# Tuning an antibody against a cyanobacterial HPt domain

The target is an HPt domain-containing protein from Cyanophyceae. Its binding site is a largely helical surface with a short loop, mixing acidic and hydrophobic side chains.

Target sequence: MSSNIPINLEYLNQISDGDEEFELELLNLFIEDAKQHLAVAEAAIKTQDFKTLEREAHHIKGSSGNVGAQTMQTVAYALEQQSLKQSLEEVPEKIESLKSYLQEIEVFVANR

Starting antibody Fv: VH: QVQLVQSGAELKKPGSSVKVSCKASGYDFTEGRMNWVKQAPGQGLEWIGRIFPLLIVIHYNQDFKDKATLTVDKSTNTAYMELSSLRSEDTAVYYCARSHRLSLGDWGQGTLVTVSS VL: DIQMTQSPSTLSASVGDRVTITCKASENIGNSVSWYQQKPGKAPKLLIYGASNLYTGVPSRFSGSGSGTDFTLTISSLQPDDFATYYCGQKRNFVITFGQGTKVEVK

Co-folded model of the target and the binder:
Amino acid sequence: MSSNIPINLEYLNQISDGDEEFELELLNLFIEDAKQHLAVAEAAIKTQDFKTLEREAHHIKGSSGNVGAQTMQTVAYALEQQSLKQSLEEVPEKIESLKSYLQEIEVFVANR
Amino acid sequence: QVQLVQSGAELKKPGSSVKVSCKASGYDFTEGRMNWVKQAPGQGLEWIGRIFPLLIVIHYNQDFKDKATLTVDKSTNTAYMELSSLRSEDTAVYYCARSHRLSLGDWGQGTLVTVSS
Amino acid sequence: DIQMTQSPSTLSASVGDRVTITCKASENIGNSVSWYQQKPGKAPKLLIYGASNLYTGVPSRFSGSGSGTDFTLTISSLQPDDFATYYCGQKRNFVITFGQGTKVEVK
Repeated sequence: MSSNIPINLEYLNQISDGDEEFELELLNLFIEDAKQHLAVAEAAIKTQDFKTLEREAHHIKGSSGNVGAQTMQTVAYALEQQSLKQSLEEVPEKIESLKSYLQEIEVFVANR
Repeated sequence: QVQLVQSGAELKKPGSSVKVSCKASGYDFTEGRMNWVKQAPGQGLEWIGRIFPLLIVIHYNQDFKDKATLTVDKSTNTAYMELSSLRSEDTAVYYCARSHRLSLGDWGQGTLVTVSS
Repeated sequence: DIQMTQSPSTLSASVGDRVTITCKASENIGNSVSWYQQKPGKAPKLLIYGASNLYTGVPSRFSGSGSGTDFTLTISSLQPDDFATYYCGQKRNFVITFGQGTKVEVK
């Protein structure tokens, strides 16, 4: 399948053992999980709660890696690093990028 | 070489529970989905459920959703199946089996569970 | 759930015979069929997946065919090691179901 979504489809096919039902299940679980954690991270910006922001970024980094969302994993890693520095520099932009990538994945799943 | 080694035979009384283990080697345990299958004496095969260790994604046969509980221990590469509220009809050989595509590729040697009053 | 019906239930055969076992699904399952061999006291072994793909280490005398609802396992020339019970299985909608089995016995 040819696509410009932020998922390594070859990796996803590998971990699903070629089971398309299972591939879509994994993506849907990732979407629901990532939405929840992004909402918490976004709220943490408002209170400058860098510990929470770090924890949520770390989680999204791990879950992104598990499904081959390498671009999101990279952004989540950068978000984690900014949190460790206690800096909001580019943090809102990184959150919006993650939301945008997640929406692309949702559209991909919906069109399957 | 993939190997699935199951725990030994169990003799149990009605109303008790049993936990059968399946220790895996020869592949990345987290990326292989593990299935459990029942075979009652003289009977065919009945699928119980499946667990994906990487993300703890579990599916059960509806007939077993109140009977079986599937878990894994990633640190020991071991899958577990617990059967609760044992009855005589739970007497069977229980197999673990690793998924291969849409099939069951590698199988454990089986664990006989006997439920007797 | 999708039901798988095997025939025959029992088959008597001699070494060298061509053996054919059939499996019928209660609805169209594409090629999502597998075949297993089981000997007394032993675990099942996967022979065929995806209706026609030979699993690793399975002798080429085994073959699978069919699609949709009707599937066949063929042993081109039965060997002494092939006396066993054979099961078909399917996976759809996250659920696996098996046929009731076909016992291949010494004639």

The loop runs from Asp17 to Asp19, with Gln14 and Ile15 before it and Glu21, Phe22, Glu25, Leu26 and Leu29 after it. Asn66 joins from farther along the chain.

Numbering is sequential along each chain, and residues without a heavy-chain or light-chain label are the target's. Each design is compared with the parent sequence, the best so far, and replacements carry forward only where stated. However plausible they look, all structures and binding effects here are computed, not measured.

## Design 1

Problem: Might changing heavy-chain arginine 101 to asparagine and leucine 102 to histidine be expected to weaken binding?

Solution: No; predicted binding is similar, so the parent sequence stays. The asparagine keeps a backbone hydrogen bond to Asp17 and adds bonds to the backbones of Asp17 and Gly18. The histidine rests against Asp19, as leucine does. The extra bonds bring no evident gain, perhaps because they merely replace bonds to water.

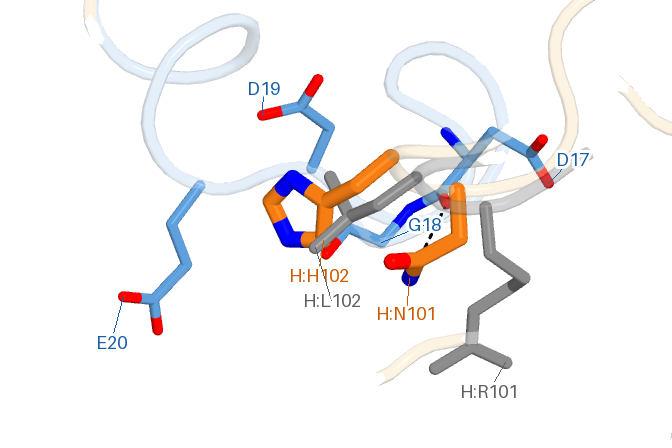
Heavy-chain arginine 101 to asparagine and leucine 102 to histidine, with old side chains gray, new ones orange and target Asp17 through Glu20 blue. In every panel, a dashed line is a polar contact in that particular model; some don't hold up in repeat predictions, and the text doesn't count them.

## Design 2

Problem: Do heavy-chain phenylalanine 52 to tryptophan and light-chain phenylalanine 94 to glycine give the target a stronger partner?

Solution: No, a much weaker one is predicted. Tryptophan still meets Phe22 and Leu26, but glycine gives up packing against Glu21 and Glu25, keeping only a backbone hydrogen bond to Glu21. Heavy-chain packing on Ile15 and Glu25 also disappears. The missing ring, the bulkier one or both could be responsible.

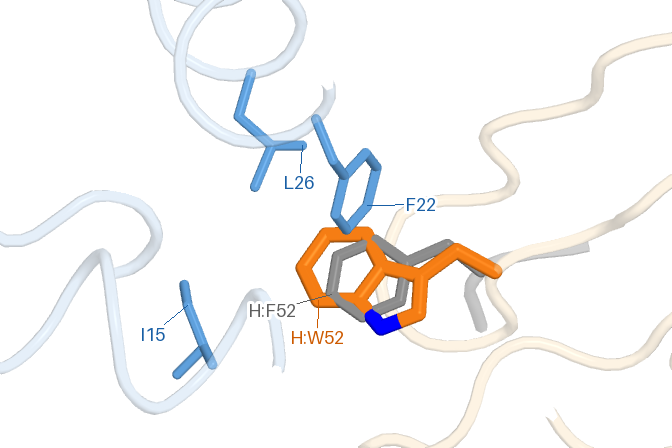
Heavy-chain phenylalanine 52 to tryptophan, beside target Ile15, Phe22 and Leu26.

## Design 3

Problem: With heavy-chain valine 57 to histidine, arginine 101 to asparagine and leucine 102 to histidine, plus light-chain phenylalanine 94 to histidine, would binding remain the same?

Solution: No, it is predicted to increase, and this becomes the parent sequence. Heavy-chain His57 keeps valine's contact with Leu29 while adding packing and a hydrogen bond to Glu25. Light-chain His94 preserves the contacts with Glu21 and Glu25. The other two replacements, again on the target's loop, are neutral in design 1, suggesting that the gain involves polar rings beside the glutamates.

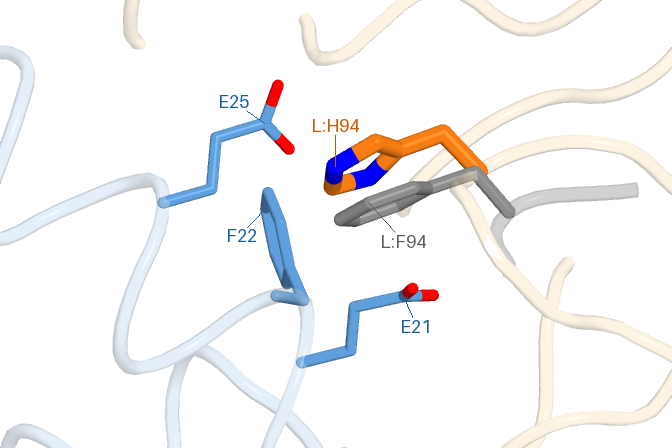
Light-chain phenylalanine 94 to histidine, beside target Glu21, Phe22 and Glu25.

## Design 4

Problem: Consider heavy-chain phenylalanine 52 to arginine and leucine 54 to asparagine. Do they raise, lower or preserve binding?

Solution: They lower predicted binding sharply. The old residues cover Phe22, Leu26 and Asn66, and the variant cannot be placed reliably. Burying arginine's charge against hydrophobic side chains is a plausible cost.

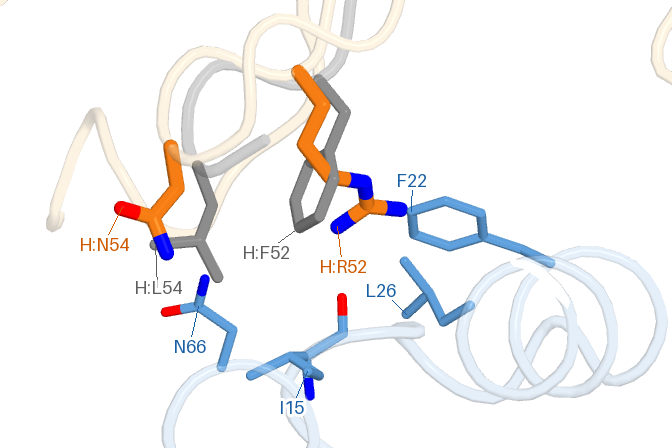
Heavy-chain phenylalanine 52 to arginine and leucine 54 to asparagine, laid onto the earlier pose near target Phe22, Leu26 and Asn66.

## Design 5

Problem: Might heavy-chain phenylalanine 52 to glycine and histidine 57 to tryptophan make binding poorer?

Solution: Yes, far poorer binding is expected. No trustworthy arrangement emerges, but glycine presumably leaves Phe22 and Leu26 uncovered, while tryptophan may not fit where histidine bonds to Glu25.

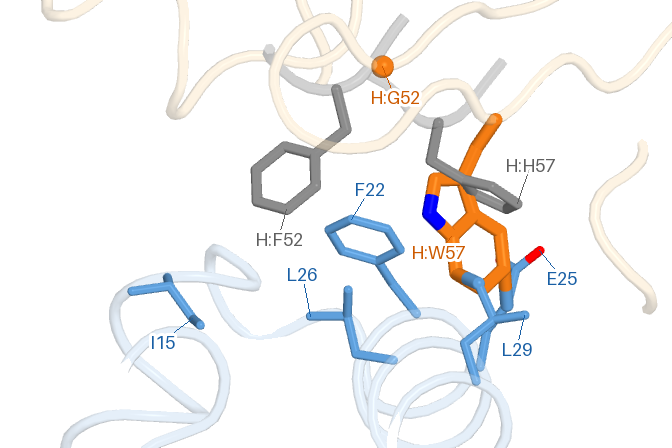
Heavy-chain histidine 57 to tryptophan and phenylalanine 52 to glycine, with target Phe22, Glu25, Leu26 and Leu29.

## Design 6

Problem: Do heavy-chain glutamate 31 to leucine and phenylalanine 52 to tyrosine make a stronger partner?

Solution: Yes, a stronger one is predicted, and both replacements carry forward. Tyrosine keeps the packing on Phe22 and Leu26, while leucine only grazes Ile15, which glutamate packs against. These contacts do not explain the gain, though removing a negative charge near an acidic site may help.

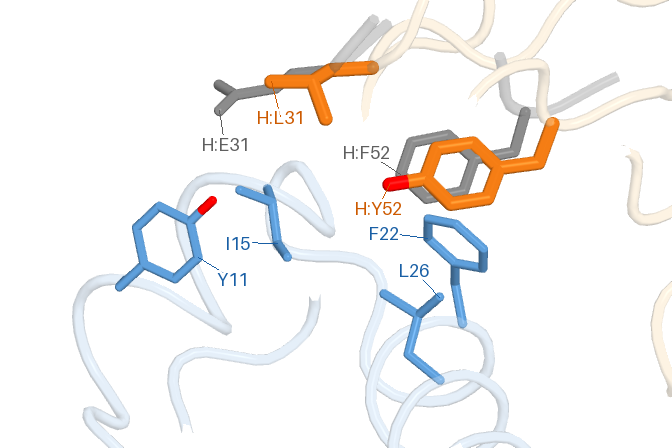
Heavy-chain phenylalanine 52 to tyrosine and glutamate 31 to leucine, with target Ile15, Phe22 and Leu26.

## Design 7

Problem: If heavy-chain arginine 33 to glycine and leucine 55 to aspartate were the only differences, would binding remain the same?

Solution: No, it is predicted to fall steeply. The variant's placement is uncertain, but glycine cannot supply arginine's salt bridge to Asp19 or its packing on Phe22. Aspartate probably also sits badly where leucine brushes Leu26 and Leu29.

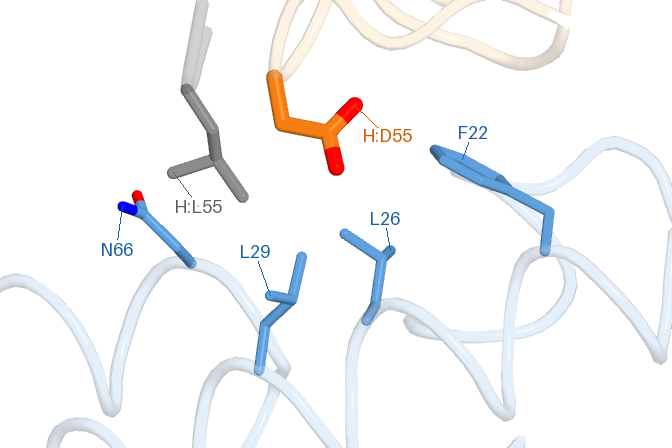
Heavy-chain leucine 55 to aspartate, with target Leu26, Leu29 and Asn66.

## Design 8

Problem: Consider heavy-chain arginine 33 to glycine, leucine 54 to glutamate and histidine 100 to leucine, plus light-chain arginine 92 to lysine. Does binding rise, fall or hold?

Solution: Predicted binding falls a long way. The arginine's bridge to Asp19 vanishes and the antibody shifts, losing contacts with Leu26 and Leu29. Heavy-chain position 54 moves from Asn66 to Ile15, while the last two positions remain marginal. The heavy-chain arginine may therefore anchor the whole orientation.

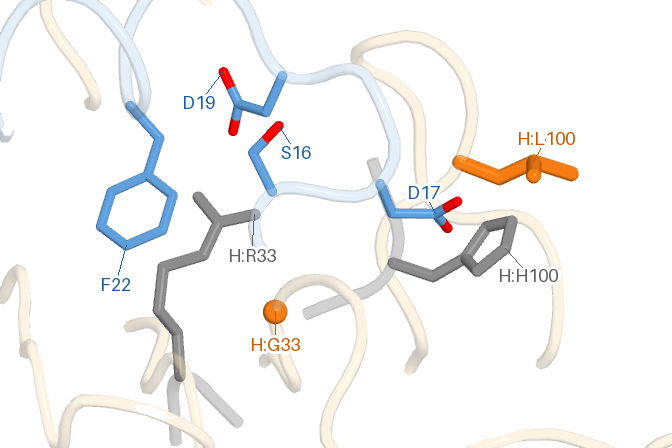
Heavy-chain arginine 33 to glycine and histidine 100 to leucine, with target Asp17, Asp19 and Phe22.

## Design 9

Problem: Might heavy-chain glycine 32 to lysine and leucine 55 to isoleucine weaken binding?

Solution: No; better binding is expected, and both join the parent sequence. Where glycine has no lasting contact, lysine forms a salt bridge with Asp17 and hydrogen-bonds to the Gln14 backbone. Isoleucine settles against Asn66, which leucine only skims. These gains, with new packing on Asp17, seem to outweigh two hydrogen bonds lost by heavy-chain Asn101.

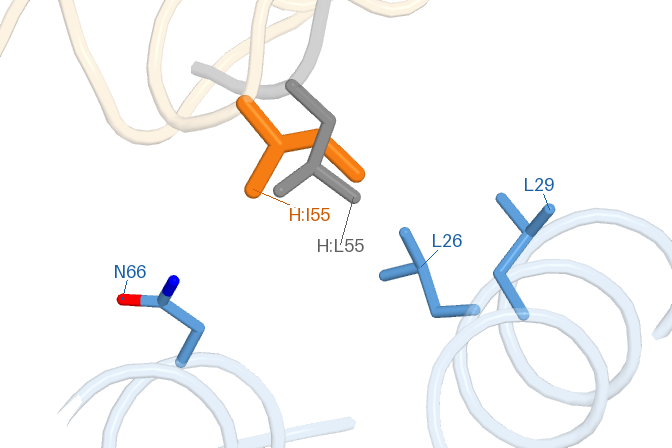
Heavy-chain leucine 55 to isoleucine, with target Leu26, Leu29 and Asn66.

## Design 10

Problem: Do heavy-chain lysine 32 to alanine, histidine 100 to phenylalanine and asparagine 101 to arginine, plus light-chain histidine 94 to phenylalanine, make a stronger partner?

Solution: No, a far weaker one is predicted. Alanine loses the bonds to Asp17 and Gln14, and heavy-chain Phe100 hardly reaches Asp17. The other two positions stay engaged, so a looser hold around Asp17 is a likely cause.

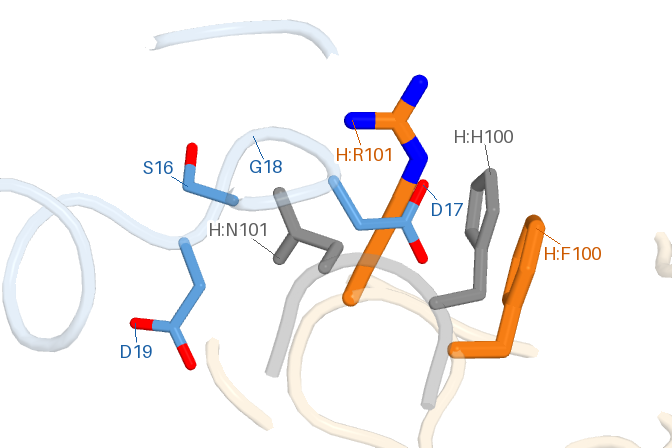
Heavy-chain asparagine 101 to arginine and histidine 100 to phenylalanine, with target Ser16 through Asp19.

## Design 11

Problem: With heavy-chain leucine 31 to threonine, arginine 33 to lysine and asparagine 101 to arginine, plus light-chain histidine 94 to phenylalanine, would binding stay the same?

Solution: No, a large decrease is predicted. Threonine scarcely meets Ile15, and the new lysine bridges to Asp19 without packing on it. The arginine and phenylalanine keep their positions' main partners, but heavy-chain Lys32 loses its Asp17 salt bridge. Several small losses may be adding up.

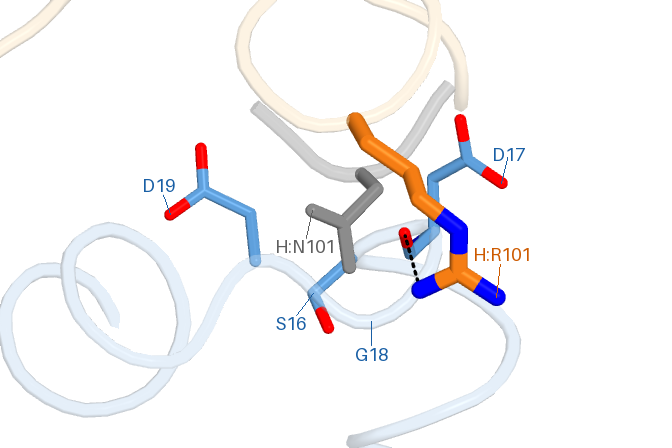
Heavy-chain asparagine 101 to arginine, with target Ser16 through Asp19.

## Design 12

Problem: Consider heavy-chain tyrosine 52 to phenylalanine and isoleucine 55 to tyrosine, plus light-chain lysine 91 to glutamate and histidine 94 to phenylalanine. Do they raise, lower or preserve binding?

Solution: They lower predicted binding. Lysine's salt bridges to Asp19 and Glu21 give way to a like charge beside Asp19, and light-chain position 94 loses its hydrogen bond to Glu21. The new tyrosine trades Asn66 for Leu26, Leu29 and Asp33, apparently too little compensation.

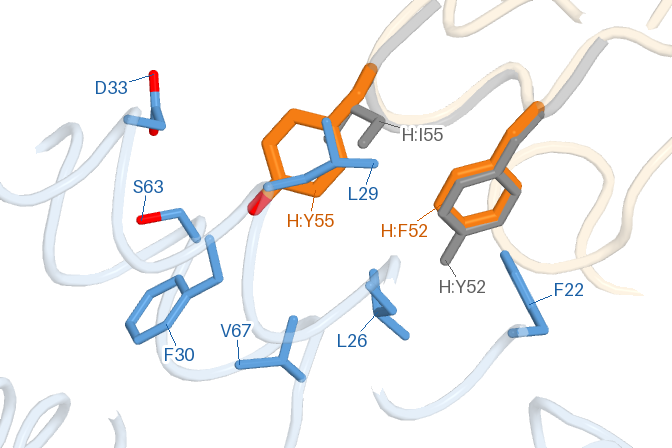
Heavy-chain isoleucine 55 to tyrosine and tyrosine 52 to phenylalanine near target Phe22, Leu26, Leu29 and Asp33, with the old antibody laid onto the new pose.

## Design 13

Problem: Might heavy-chain arginine 33 to lysine, tyrosine 52 to arginine, histidine 59 to phenylalanine and histidine 100 to glutamine make binding poorer?

Solution: Yes, much poorer binding is expected. Without a dependable structure, we can only infer why: the ring against Phe22 and Leu26 is gone, and phenylalanine cannot reproduce histidine's hydrogen bond to Glu25.

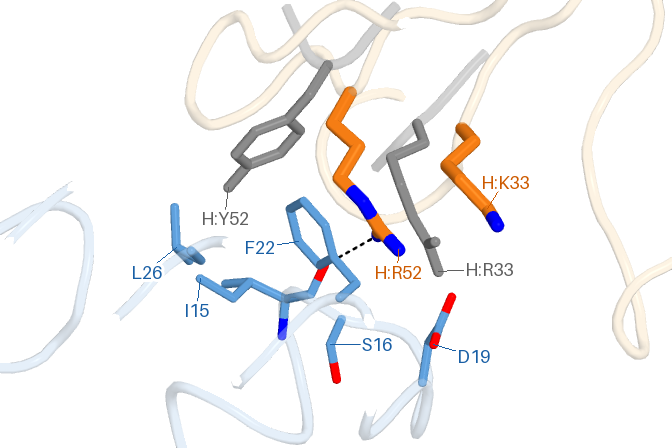
Heavy-chain tyrosine 52 to arginine and arginine 33 to lysine, with target Asp19, Phe22 and Leu26.

## Design 14

Problem: Do heavy-chain lysine 32 to leucine and leucine 54 to tyrosine give the target a stronger partner?

Solution: No, a much weaker one is predicted. Tyrosine adds a hydrogen bond to Asn66, but leucine forfeits the bonds to Asp17 and Gln14, and neighbouring packing on Ile15 and Asp17 fades. As in design 10, losing the charged amine looks costly.

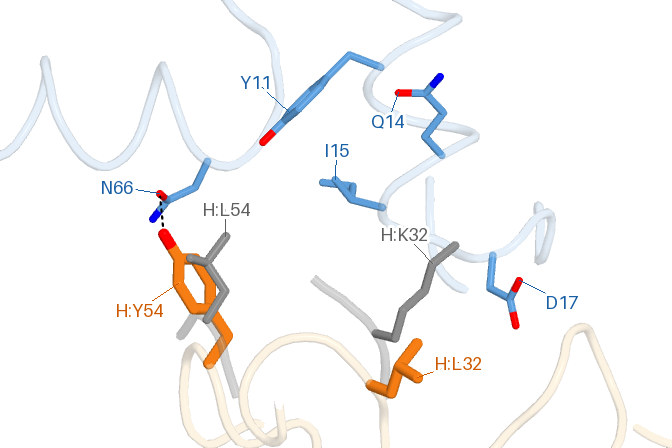
Heavy-chain leucine 54 to tyrosine and lysine 32 to leucine, with target Gln14, Asp17 and Asn66.

## Design 15

Problem: If heavy-chain histidine 102 to lysine and light-chain lysine 91 to tyrosine were the only differences, would binding hold steady?

Solution: No, it is predicted to decrease. Tyrosine makes no stable contact in place of the bridges to Asp19 and Glu21. The new lysine only packs on Asp19, suggesting that a positive charge must be well placed to count.

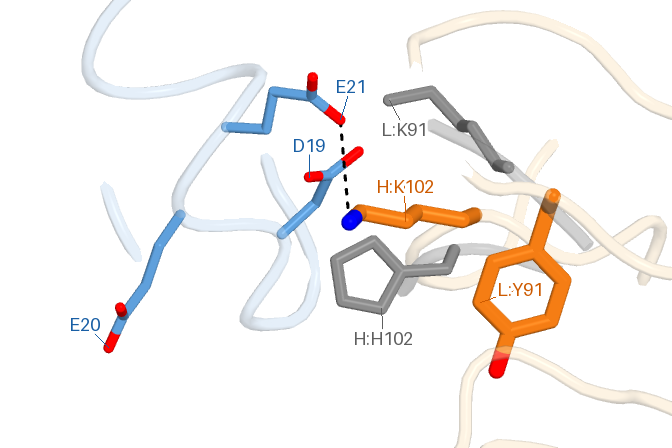
Heavy-chain histidine 102 to lysine and light-chain lysine 91 to tyrosine, with target Asp19 through Glu21.

## Design 16

Problem: Consider heavy-chain leucine 31 to glutamate, tyrosine 52 to phenylalanine and histidine 57 to valine, plus light-chain histidine 94 to phenylalanine. Does binding rise, fall or hold?

Solution: Predicted binding falls with these four starting residues restored. Valine cannot hydrogen-bond to Glu25. Glutamate gains a bond to Gln14, but heavy-chain Lys32 loses its own, and packing on Asp17 thins. This agrees with designs 3 and 6 without singling out one replacement.

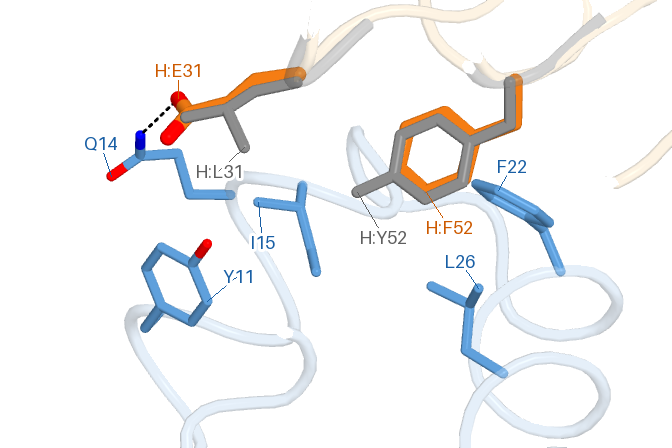
Heavy-chain tyrosine 52 to phenylalanine and leucine 31 to glutamate, with target Gln14, Ile15, Phe22 and Leu26.

## Design 17

Problem: Might heavy-chain leucine 54 to serine and light-chain lysine 91 to aspartate weaken binding?

Solution: Yes, poorer binding is expected. The small serine nearly loses touch with Asn66, and aspartate turns two salt bridges into probable repulsion from Asp19 and Glu21.

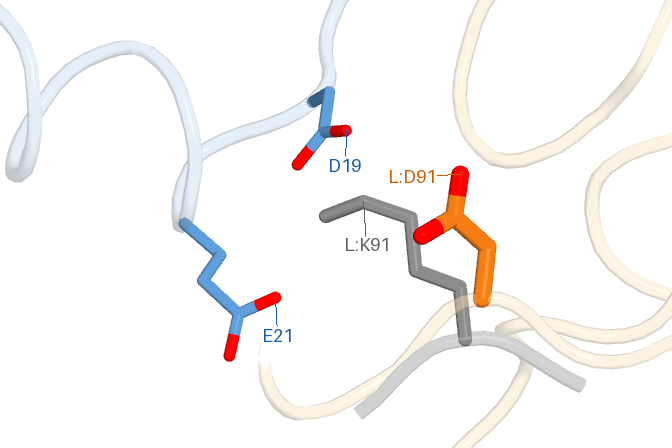
Light-chain lysine 91 to aspartate, with target Asp19 and Glu21.

## Design 18

Problem: Do heavy-chain arginine 33 to lysine and light-chain histidine 94 to asparagine make a stronger partner?

Solution: No, a weaker one is predicted. Lysine keeps the Asp19 bridge but not the packing on it, and asparagine loses packing on Glu21 and Glu25. Heavy-chain Arg50 gains a bridge to Glu25, yet the broad, flat side chains seem to offer more than charge pairing can replace.

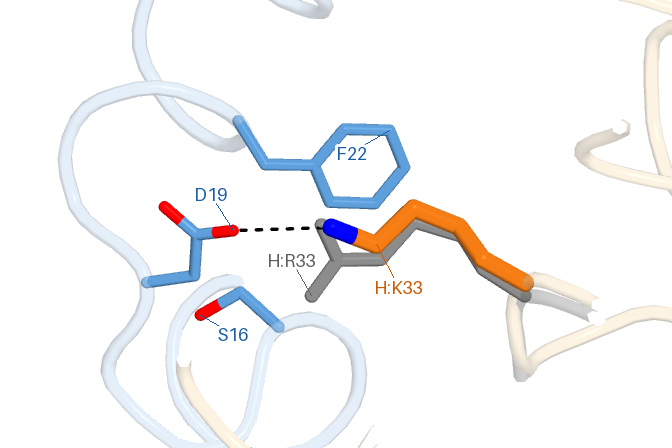
Heavy-chain arginine 33 to lysine, with target Ser16, Asp19 and Phe22.

## What this target wants

Design 9 is the best overall, with far better predicted binding than the start. It carries heavy-chain Leu31, Lys32, Tyr52, Ile55, His57, Asn101 and His102, plus light-chain His94.

Final sequence: VH: QVQLVQSGAELKKPGSSVKVSCKASGYDFTLKRMNWVKQAPGQGLEWIGRIYPLIIHIHYNQDFKDKATLTVDKSTNTAYMELSSLRSEDTAVYYCARSHNHSLGDWGQGTLVTVSS VL: DIQMTQSPSTLSASVGDRVTITCKASENIGNSVSWYQQKPGKAPKLLIYGASNLYTGVPSRFSGSGSGTDFTLTISSLQPDDFATYYCGQKRNHVITFGQGTKVEVK

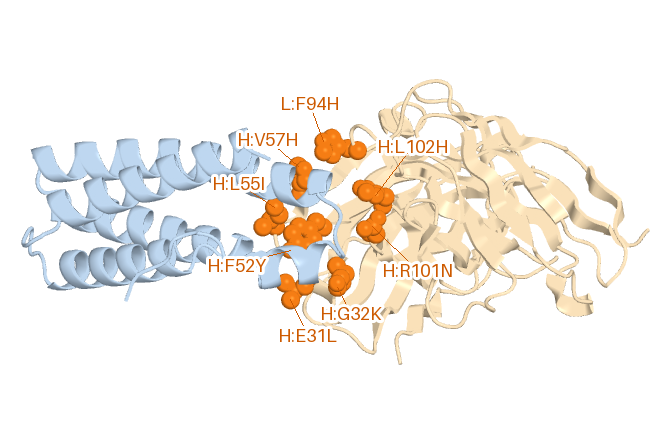
The final complex, with the target pale blue, the antibody pale orange and side chains that differ from the start as orange spheres.

No replacement is tested alone, so individual roles remain inferences. The predictions favor positive charges aimed at the target's acids: heavy-chain Lys32 at Asp17, heavy-chain Arg33 at Asp19, and light-chain Lys91 at Asp19 and Glu21. They also favor a tyrosine-sized ring at heavy-chain 52 over Phe22 and Leu26, and aliphatic residues at heavy-chain 54 and 55 by Asn66. Around Glu25 they prefer histidines, which can both pack and hydrogen-bond, at heavy-chain 57 and 59 and light-chain 94.

They argue against removing any of those three charges, substituting lysine for heavy-chain Arg33, or facing the site with new acids. They likewise discourage glycine, arginine and possibly tryptophan at heavy-chain 52, and small side chains at light-chain 94.